# Side-chain substitutions in a minibinder against a DUF192 protein

The target is a DUF192 domain-containing protein from Comamonadaceae.

Target sequence: MHRIDAQVAADPVQRELGLMYRRYMPKNEGMLFVFERPTIQCFWMRNTVLPLTVAFVAEDGTIVQFADMEPLSNRSHCSRVAVRYVLEMHQGWFAQRGIREGMRIHGGPFDP

Starting binder sequence: DADAEAGGFPSEGLDEIFAIVDDESLSDEEKIKKIKERLLKYTKLTPAQAQARAEKIVALAKAYRQGESGGYEKISLEIIPPN

Here is the predicted structure of the unmutated complex.
């Protein structure tokens, strides 16, 4: 079992700022981006110095895709399918724990 | 971090807003005014809504540069290995 303390970015302003300018984040803390509807989501690292991995997450909590993003890069990393949630964690956090596509996230919006 | 295109906001508009945020030659009031103009150009927000959002953008970006992580709700999530 792997626990995550997620900051919730559900407001358009919160989602746009994300983890910009942050110099520190606790090892198991991350940010869950919540969108009003599923769409192709694109993420980048503008003004973001922490190395991050994003998980693109379906409505039932299934991880459908990962992307490792380089600090301060404006390169966009987009989901292959429409998703409503994106979870940012420290880069390597998922891989170090053997977490793969198809595994499910529980808690928060994922448990009715 | 999220690209604002989820609401129909083009990435070039986002670049313009963050260039304004990063411009140290502008006062907070000047940043708010310029960001509001961009929000009105690229969104369906009313002038009052654009003003409030511009103020929030400037305030949050300023707080984050000072190392603050507040202003976000936290929740607990779990990933359970299949075995």

All structures and effects described here are computed predictions, and none has been confirmed by experiment.

## 1. D3→H and R53→M

In the starting binder, loop residue D3 makes a backbone hydrogen bond with target C42, and R53 in helix 3 touches target V13. The double mutant is predicted to bind about as well as the start, which remains the parent sequence, the best design so far. The mutant cannot be placed reliably on the target, so its contacts offer no explanation.

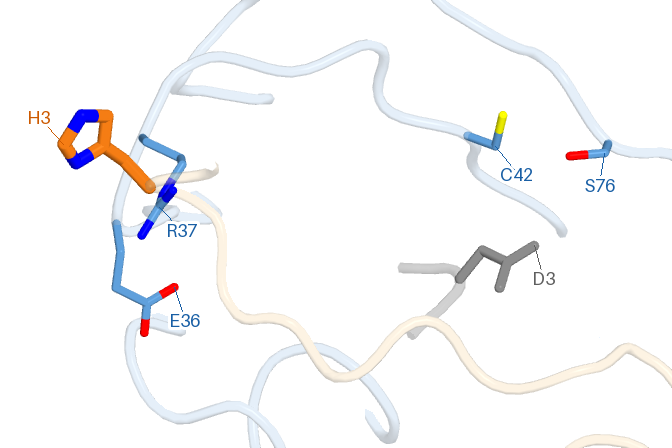
D3→H laid onto the parent's pose near target C42 and S76, with the old side chain gray, the new one orange and target residues blue. Throughout, dashed lines are the polar contacts of just the one model drawn; the text goes by what most predictions agree on, which may be fewer bonds.

## 2. L14→I and L60→F

Binder L14 in helix 1 rests against target W44, and L60 in helix 3 against target L17. Here the pair keeps predicted binding steady and is not retained. The isoleucine meets target R46 instead, while the phenylalanine spreads over target V13, Q14 and L17. Hydrogen bonds lost at binder D1 may offset this broader coverage.

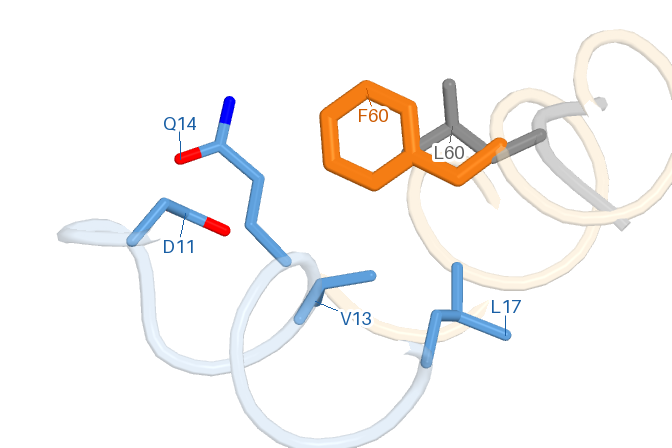
L60→F beside target V13, Q14 and L17.

## 3. I75→M

I75, on the binder's strand, pairs its backbone with target A6 and touches target A6 and V8. For predicted binding, I75→M is neutral, and isoleucine stays. Methionine keeps the pairing and the V8 contact while reaching target G108 and P109, apparently trading one nonpolar fit for another.

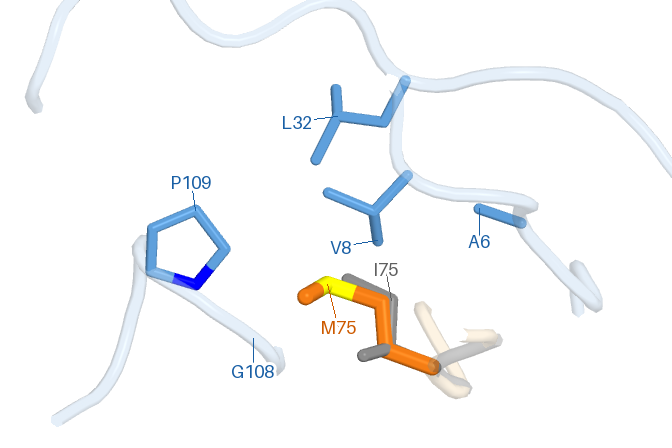
I75→M among target A6, V8, G108 and P109.

## 4. E73→M and I79→A

Binder loop residue E73 bonds through its backbone to target V8, and strand residue I79 nestles among target I4, F94, I99 and I105. The mutant is expected to bind much as the parent sequence does, and is set aside. Both positions keep their backbone bonds. Methionine adds contact with target V8, which may compensate for alanine lying against only target W93 and I99.

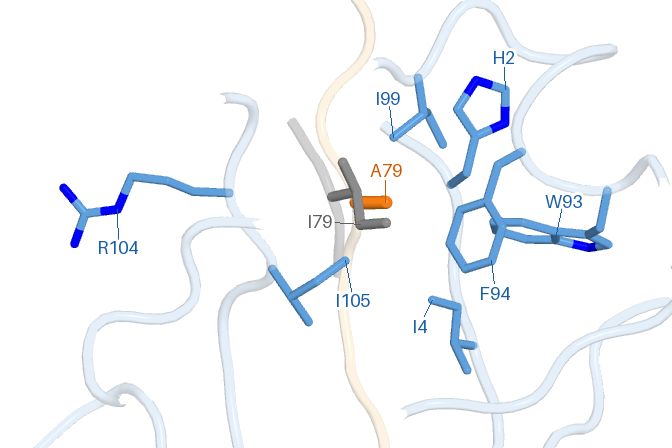
I79→A near target I4, W93, F94, I99 and I105.

## 5. D1→N and S11→R

The binder's N-terminal D1 hydrogen-bonds with target L19, W44, T48 and E88, but holds its negative charge close to that of E88. Binder S11 in helix 1 has no consistent partner. Here the pair raises predicted binding greatly, and both substitutions enter the parent sequence.

Asparagine preserves the hydrogen bonds without the like charge. Arginine lies against target W44 and bonds to target S76 and the backbone of target N74. Relieved repulsion and the new contacts could both contribute, and this mutant does not separate them.

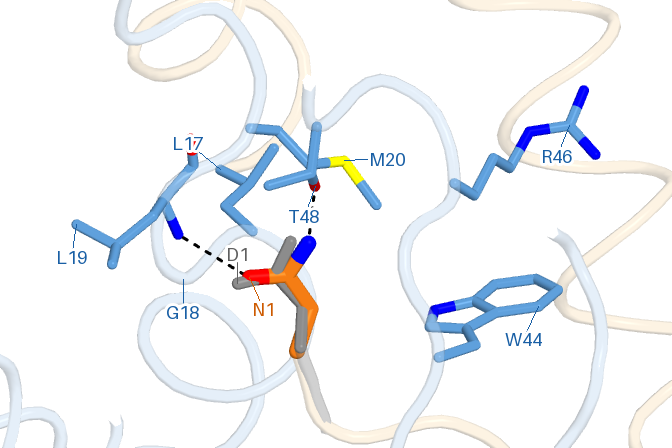
D1→N among target G18, L19, W44 and T48.

## 6. R11→I and K74→R

Binder R11 engages target W44, N74 and S76, while strand residue K74 touches target Q7. For predicted binding, the combination is strongly detrimental and is discarded. No dependable arrangement of the complex emerges. Isoleucine cannot supply arginine's side-chain hydrogen bonds, but this mutant alone cannot assign the loss to either substitution.

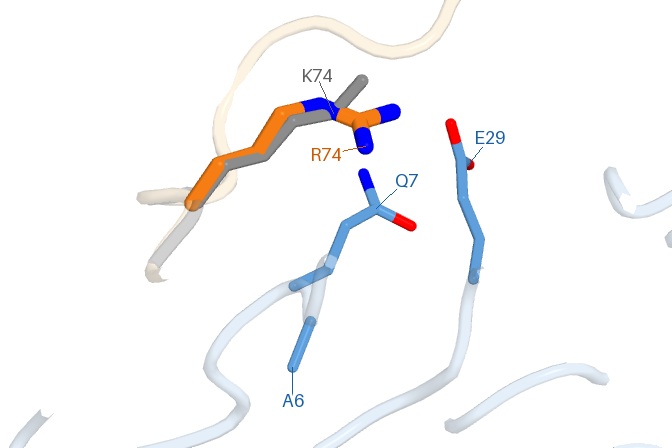
K74→R near target A6, Q7 and E29.

## 7. R11→F

This substitution changes only binder R11, the partner of target W44, N74 and S76. The R11→F mutant is predicted to bind less avidly than the parent sequence, so arginine stays. Phenylalanine still meets W44 but forms neither polar link, and binder D3 loses touch with that tryptophan. Covering the target's ring seems insufficient without hydrogen bonds beside it.

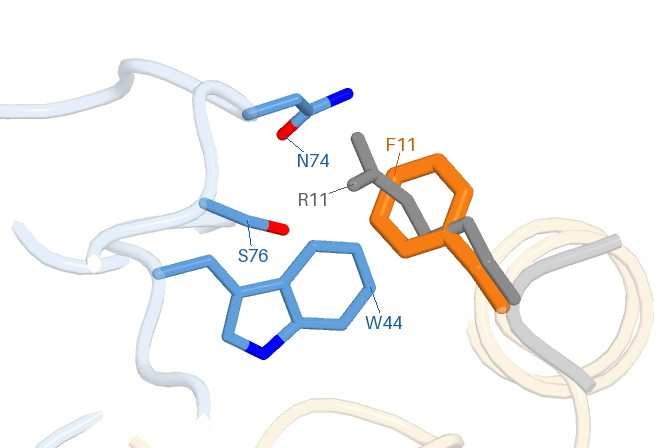
R11→F beside target W44, N74 and S76.

## 8. K74→R

Binder K74, which lies against target Q7, now changes alone. Here K74→R keeps predicted binding steady and is not adopted. Arginine retains the contact and forms a salt bridge with target E29, as lysine also does in the starting complex. The two bases appear interchangeable, which points to R11→I as the likely liability in mutant 6.

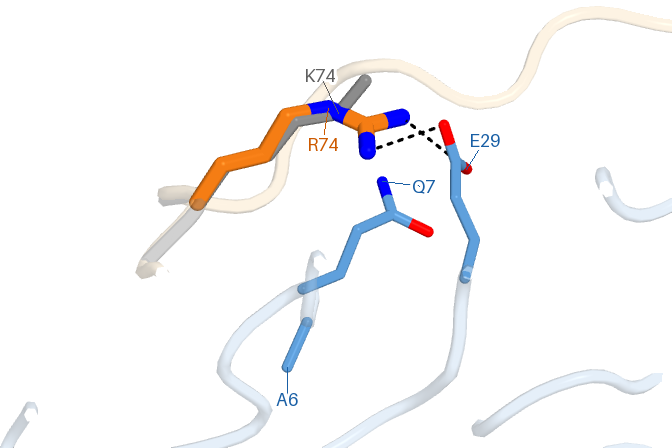
K74→R with target A6, Q7 and E29.

## 9. Y72→L

Y72, in the loop before the binder's strand, touches target Q7, A9, Q14 and M31. For predicted binding, Y72→L is beneficial, and it joins the parent sequence.

Leucine keeps these partners except A9. Nearby, binder Y64 and the backbone of binder S69 gain hydrogen bonds to target R22, and binder L60 reaches target Q14. The smaller side chain may let its surroundings settle closer to the target.

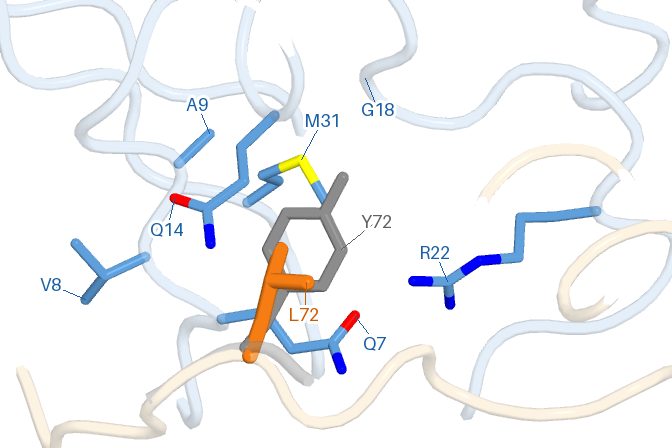
Y72→L among target Q7, A9, Q14, R22 and M31.

## 10. R11→P and K56→L

Binder R11 contacts target W44, N74 and S76, and K56 in helix 3 forms a salt bridge with target D11 while touching target V13. Here the pair lowers predicted binding and is dropped. Proline finds no lasting partner, and leucine keeps only the V13 contact. Lost polar interactions at either site could be responsible, as could a disturbance of helix 1, whose L14 and F18 both lose contact with target E16.

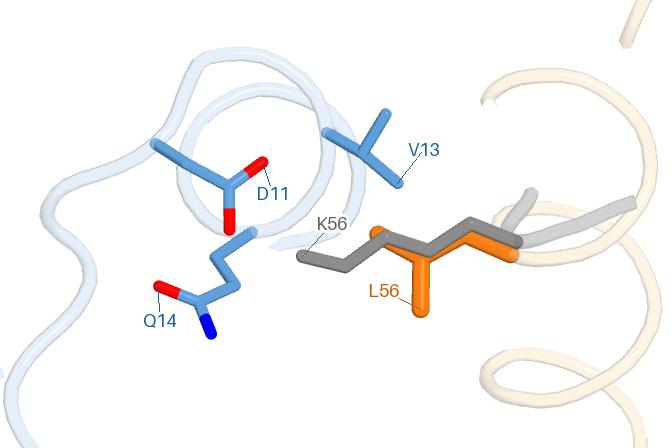
K56→L beside target D11, V13 and Q14.

## 11. E73→K

Binder loop residue E73 holds target V8 through a backbone hydrogen bond. The E73→K mutant is expected to bind about as well as the parent sequence, which stands. Lysine makes the same bond. Reversing the charge probably matters little because the main chain does the work, consistent with the tolerance of methionine in mutant 4.

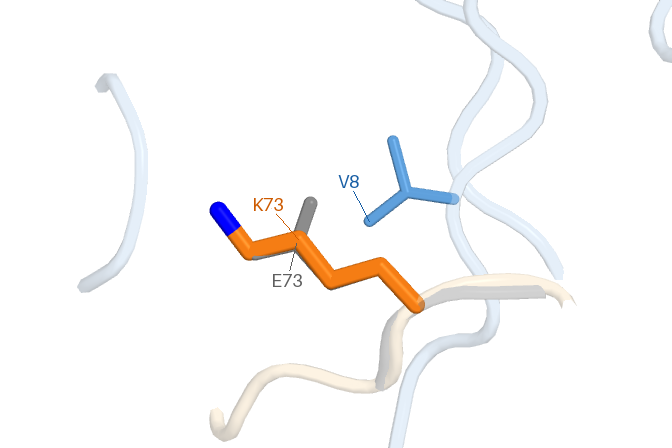
E73→K next to target V8.

## 12. F18→I and L60→W

Binder F18 in helix 1 spans target E16, L17, M20 and R46, and binder L60 touches target Q14 and L17. For predicted binding, the pair is severely detrimental, and neither substitution is kept.

Isoleucine no longer reaches target E16, tryptophan has the same partners as leucine, and binder R11 loses its bonds to target N74 and S76. Shrinking one side chain and enlarging another around target L17 may shift the helices, though the share of each is unknown.

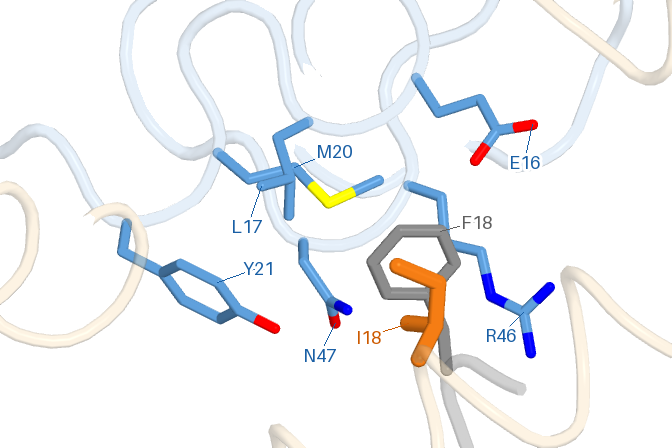
F18→I against target E16, L17, M20 and R46.

## 13. F9→L and S76→R

Binder loop residue F9 has no regular contact with the target, and the binder's strand residue S76 only grazes target I4, D5 and H106 to G108. The mutant is predicted to bind far more avidly than the parent sequence and replaces it.

Arginine forms a salt bridge with target D5 and lies along target R3 despite their like charges. Leucine merely brushes target E16. The salt bridge is the most visible explanation, but neither substitution is tested alone.

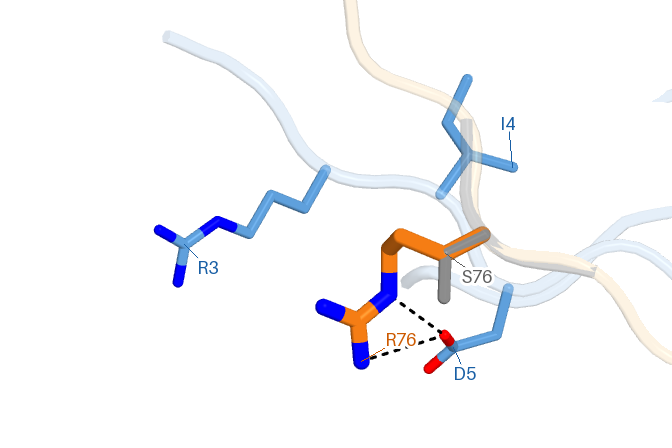
Binder S76→R beside target R3, I4 and D5.

## 14. N1→T and A19→S

Binder N1 hydrogen-bonds with target L19, W44, R46, T48 and E88, while A19 in helix 1 scarcely reaches target R46. Here the pair leaves predicted binding about level and is not carried forward. Threonine keeps the backbone bonds to target W44 and E88, exchanging the others for a bond to target L17 and wider packing. Serine remains peripheral. Position 1 seems to accept more than one small, neutral, polar side chain.

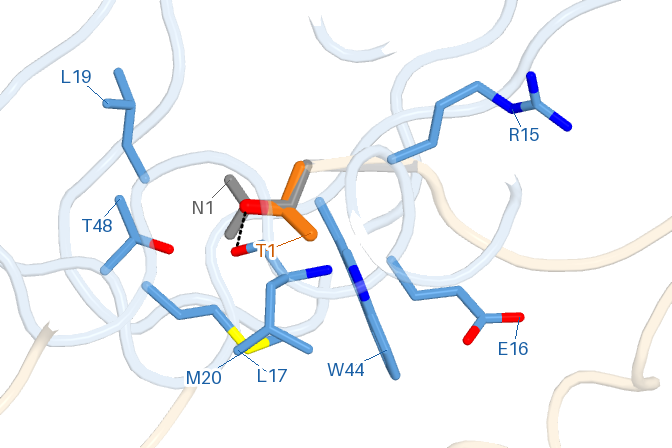
N1→T among target E16, L17, M20, W44 and T48.

## 15. L9→H and L77→M

Binder L9 skims target E16, and strand residue L77 sits among target A6, I105, G107 and F110. For predicted binding, the pair is detrimental, so both leucines stay.

Histidine gains a hydrogen bond to target E16, but binder E5 loses its salt bridge with target R15 and its contact with target F35. Methionine exchanges target A6 and G107 for I4, L32 and L87. A rearranged N-terminal loop or a poorer fit beneath the strand could outweigh the new contacts.

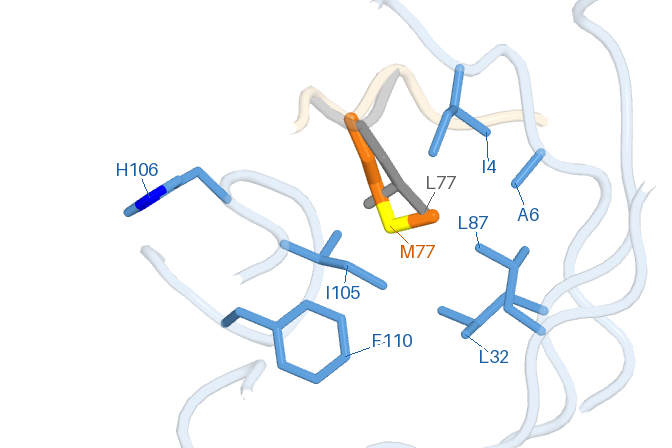
L77→M among target I4, A6, L32, L87, I105 and F110.

## 16. N1→Y and L72→R

Binder N1 occupies its hydrogen-bonding site between target L19, W44 and T48, and binder L72 touches target Q7, V8 and Q14. The mutant is predicted to bind far less avidly than the parent sequence and is rejected.

Tyrosine contacts only target F43, and neighboring binder A2 loses its bonds to target R15 and W44. Arginine lies against target Q14 and M31. The ring is probably too large for the N-terminal site, although L72→R may add to the loss.

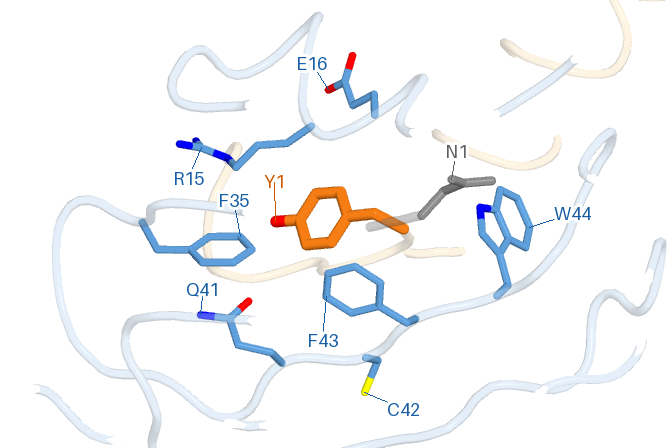
N1→Y near target R15, F43 and W44.

## 17. L77→I

Binder L77 pairs its backbone with target I4 and rests its side chain on target A6, I105, G107 and F110. Here L77→I keeps predicted binding steady, and leucine remains. Isoleucine preserves the pairing and meets target I4, L87 and I105, suggesting that this hydrophobic patch accommodates either branched isomer.

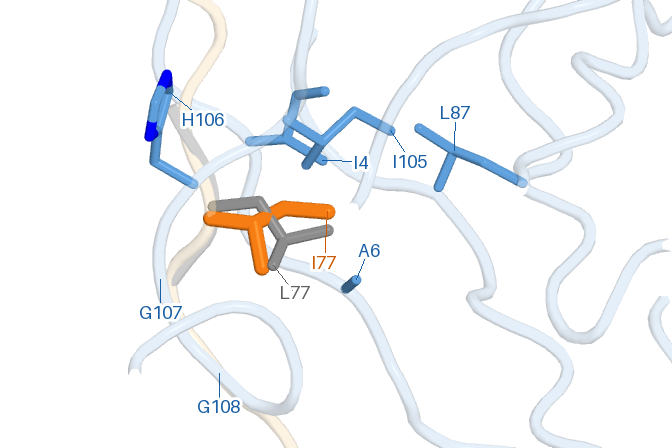
L77→I among target I4, A6, L87 and I105.

## 18. F18→V and D22→S

In binder helix 1, F18 covers target E16, L17, M20 and R46, and D22 hydrogen-bonds with target Y21 and N47. For predicted binding, the pair is strongly detrimental and is not kept. Valine touches only R46, serine bonds only to Y21, and binder N1 and A2 also lose contacts. As in mutant 12, removing the ring is a plausible cause, but in both cases a second substitution accompanies it.

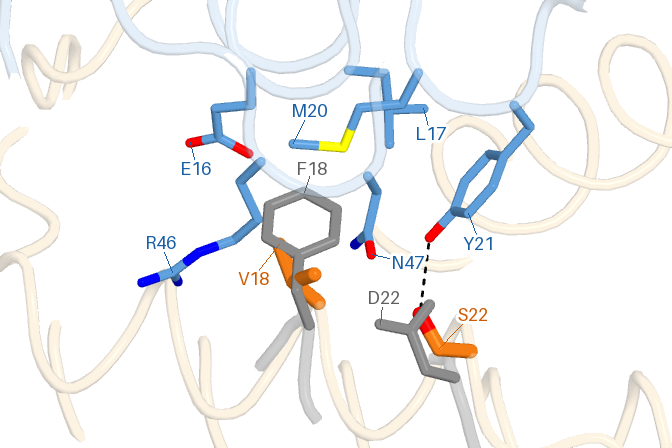
F18→V and D22→S facing target E16, L17, M20, Y21, R46 and N47.

## What the target asks of a binder

The best design is mutant 13, which carries D1→N, F9→L, S11→R, Y72→L and S76→R. Its interface is modelled with confidence, and it is predicted to bind far better than the start.

Final binder sequence: NADAEAGGLPREGLDEIFAIVDDESLSDEEKIKKIKERLLKYTKLTPAQAQARAEKIVALAKAYRQGESGGLEKIRLEIIPPN

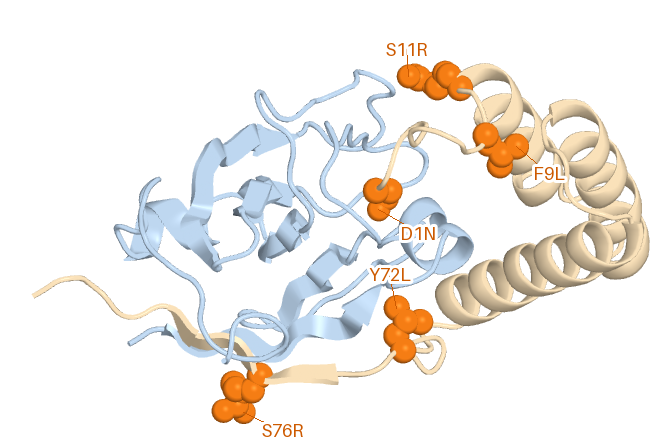
The whole final complex, with the target pale blue, the binder pale orange and side chains that differ from the start as orange spheres.

At the binder's N-terminus, the predictions favor a small, neutral, polar residue, asparagine or threonine, bonded to target W44 and E88. At binder position 11 they favor arginine, which both covers target W44 and hydrogen-bonds beside it. The best designs also keep F18 and L60 around target L17, D22 by target Y21 and K56 opposite target D11, although these binder positions vary only in double mutants.

In the loop before the binder's strand, leucine is preferred to tyrosine at 72. The strand itself pairs with the target's backbone, and the favored design has a branched aliphatic residue at 77 and arginine at 76 facing target D5, the latter introduced together with leucine at 9. Binder positions 73 to 75 appear comparatively tolerant.

The predictions argue against nonpolar replacements at binder position 11. With the caution due to paired substitutions, they also disfavor an acid or a large ring at position 1 and a smaller side chain at 18.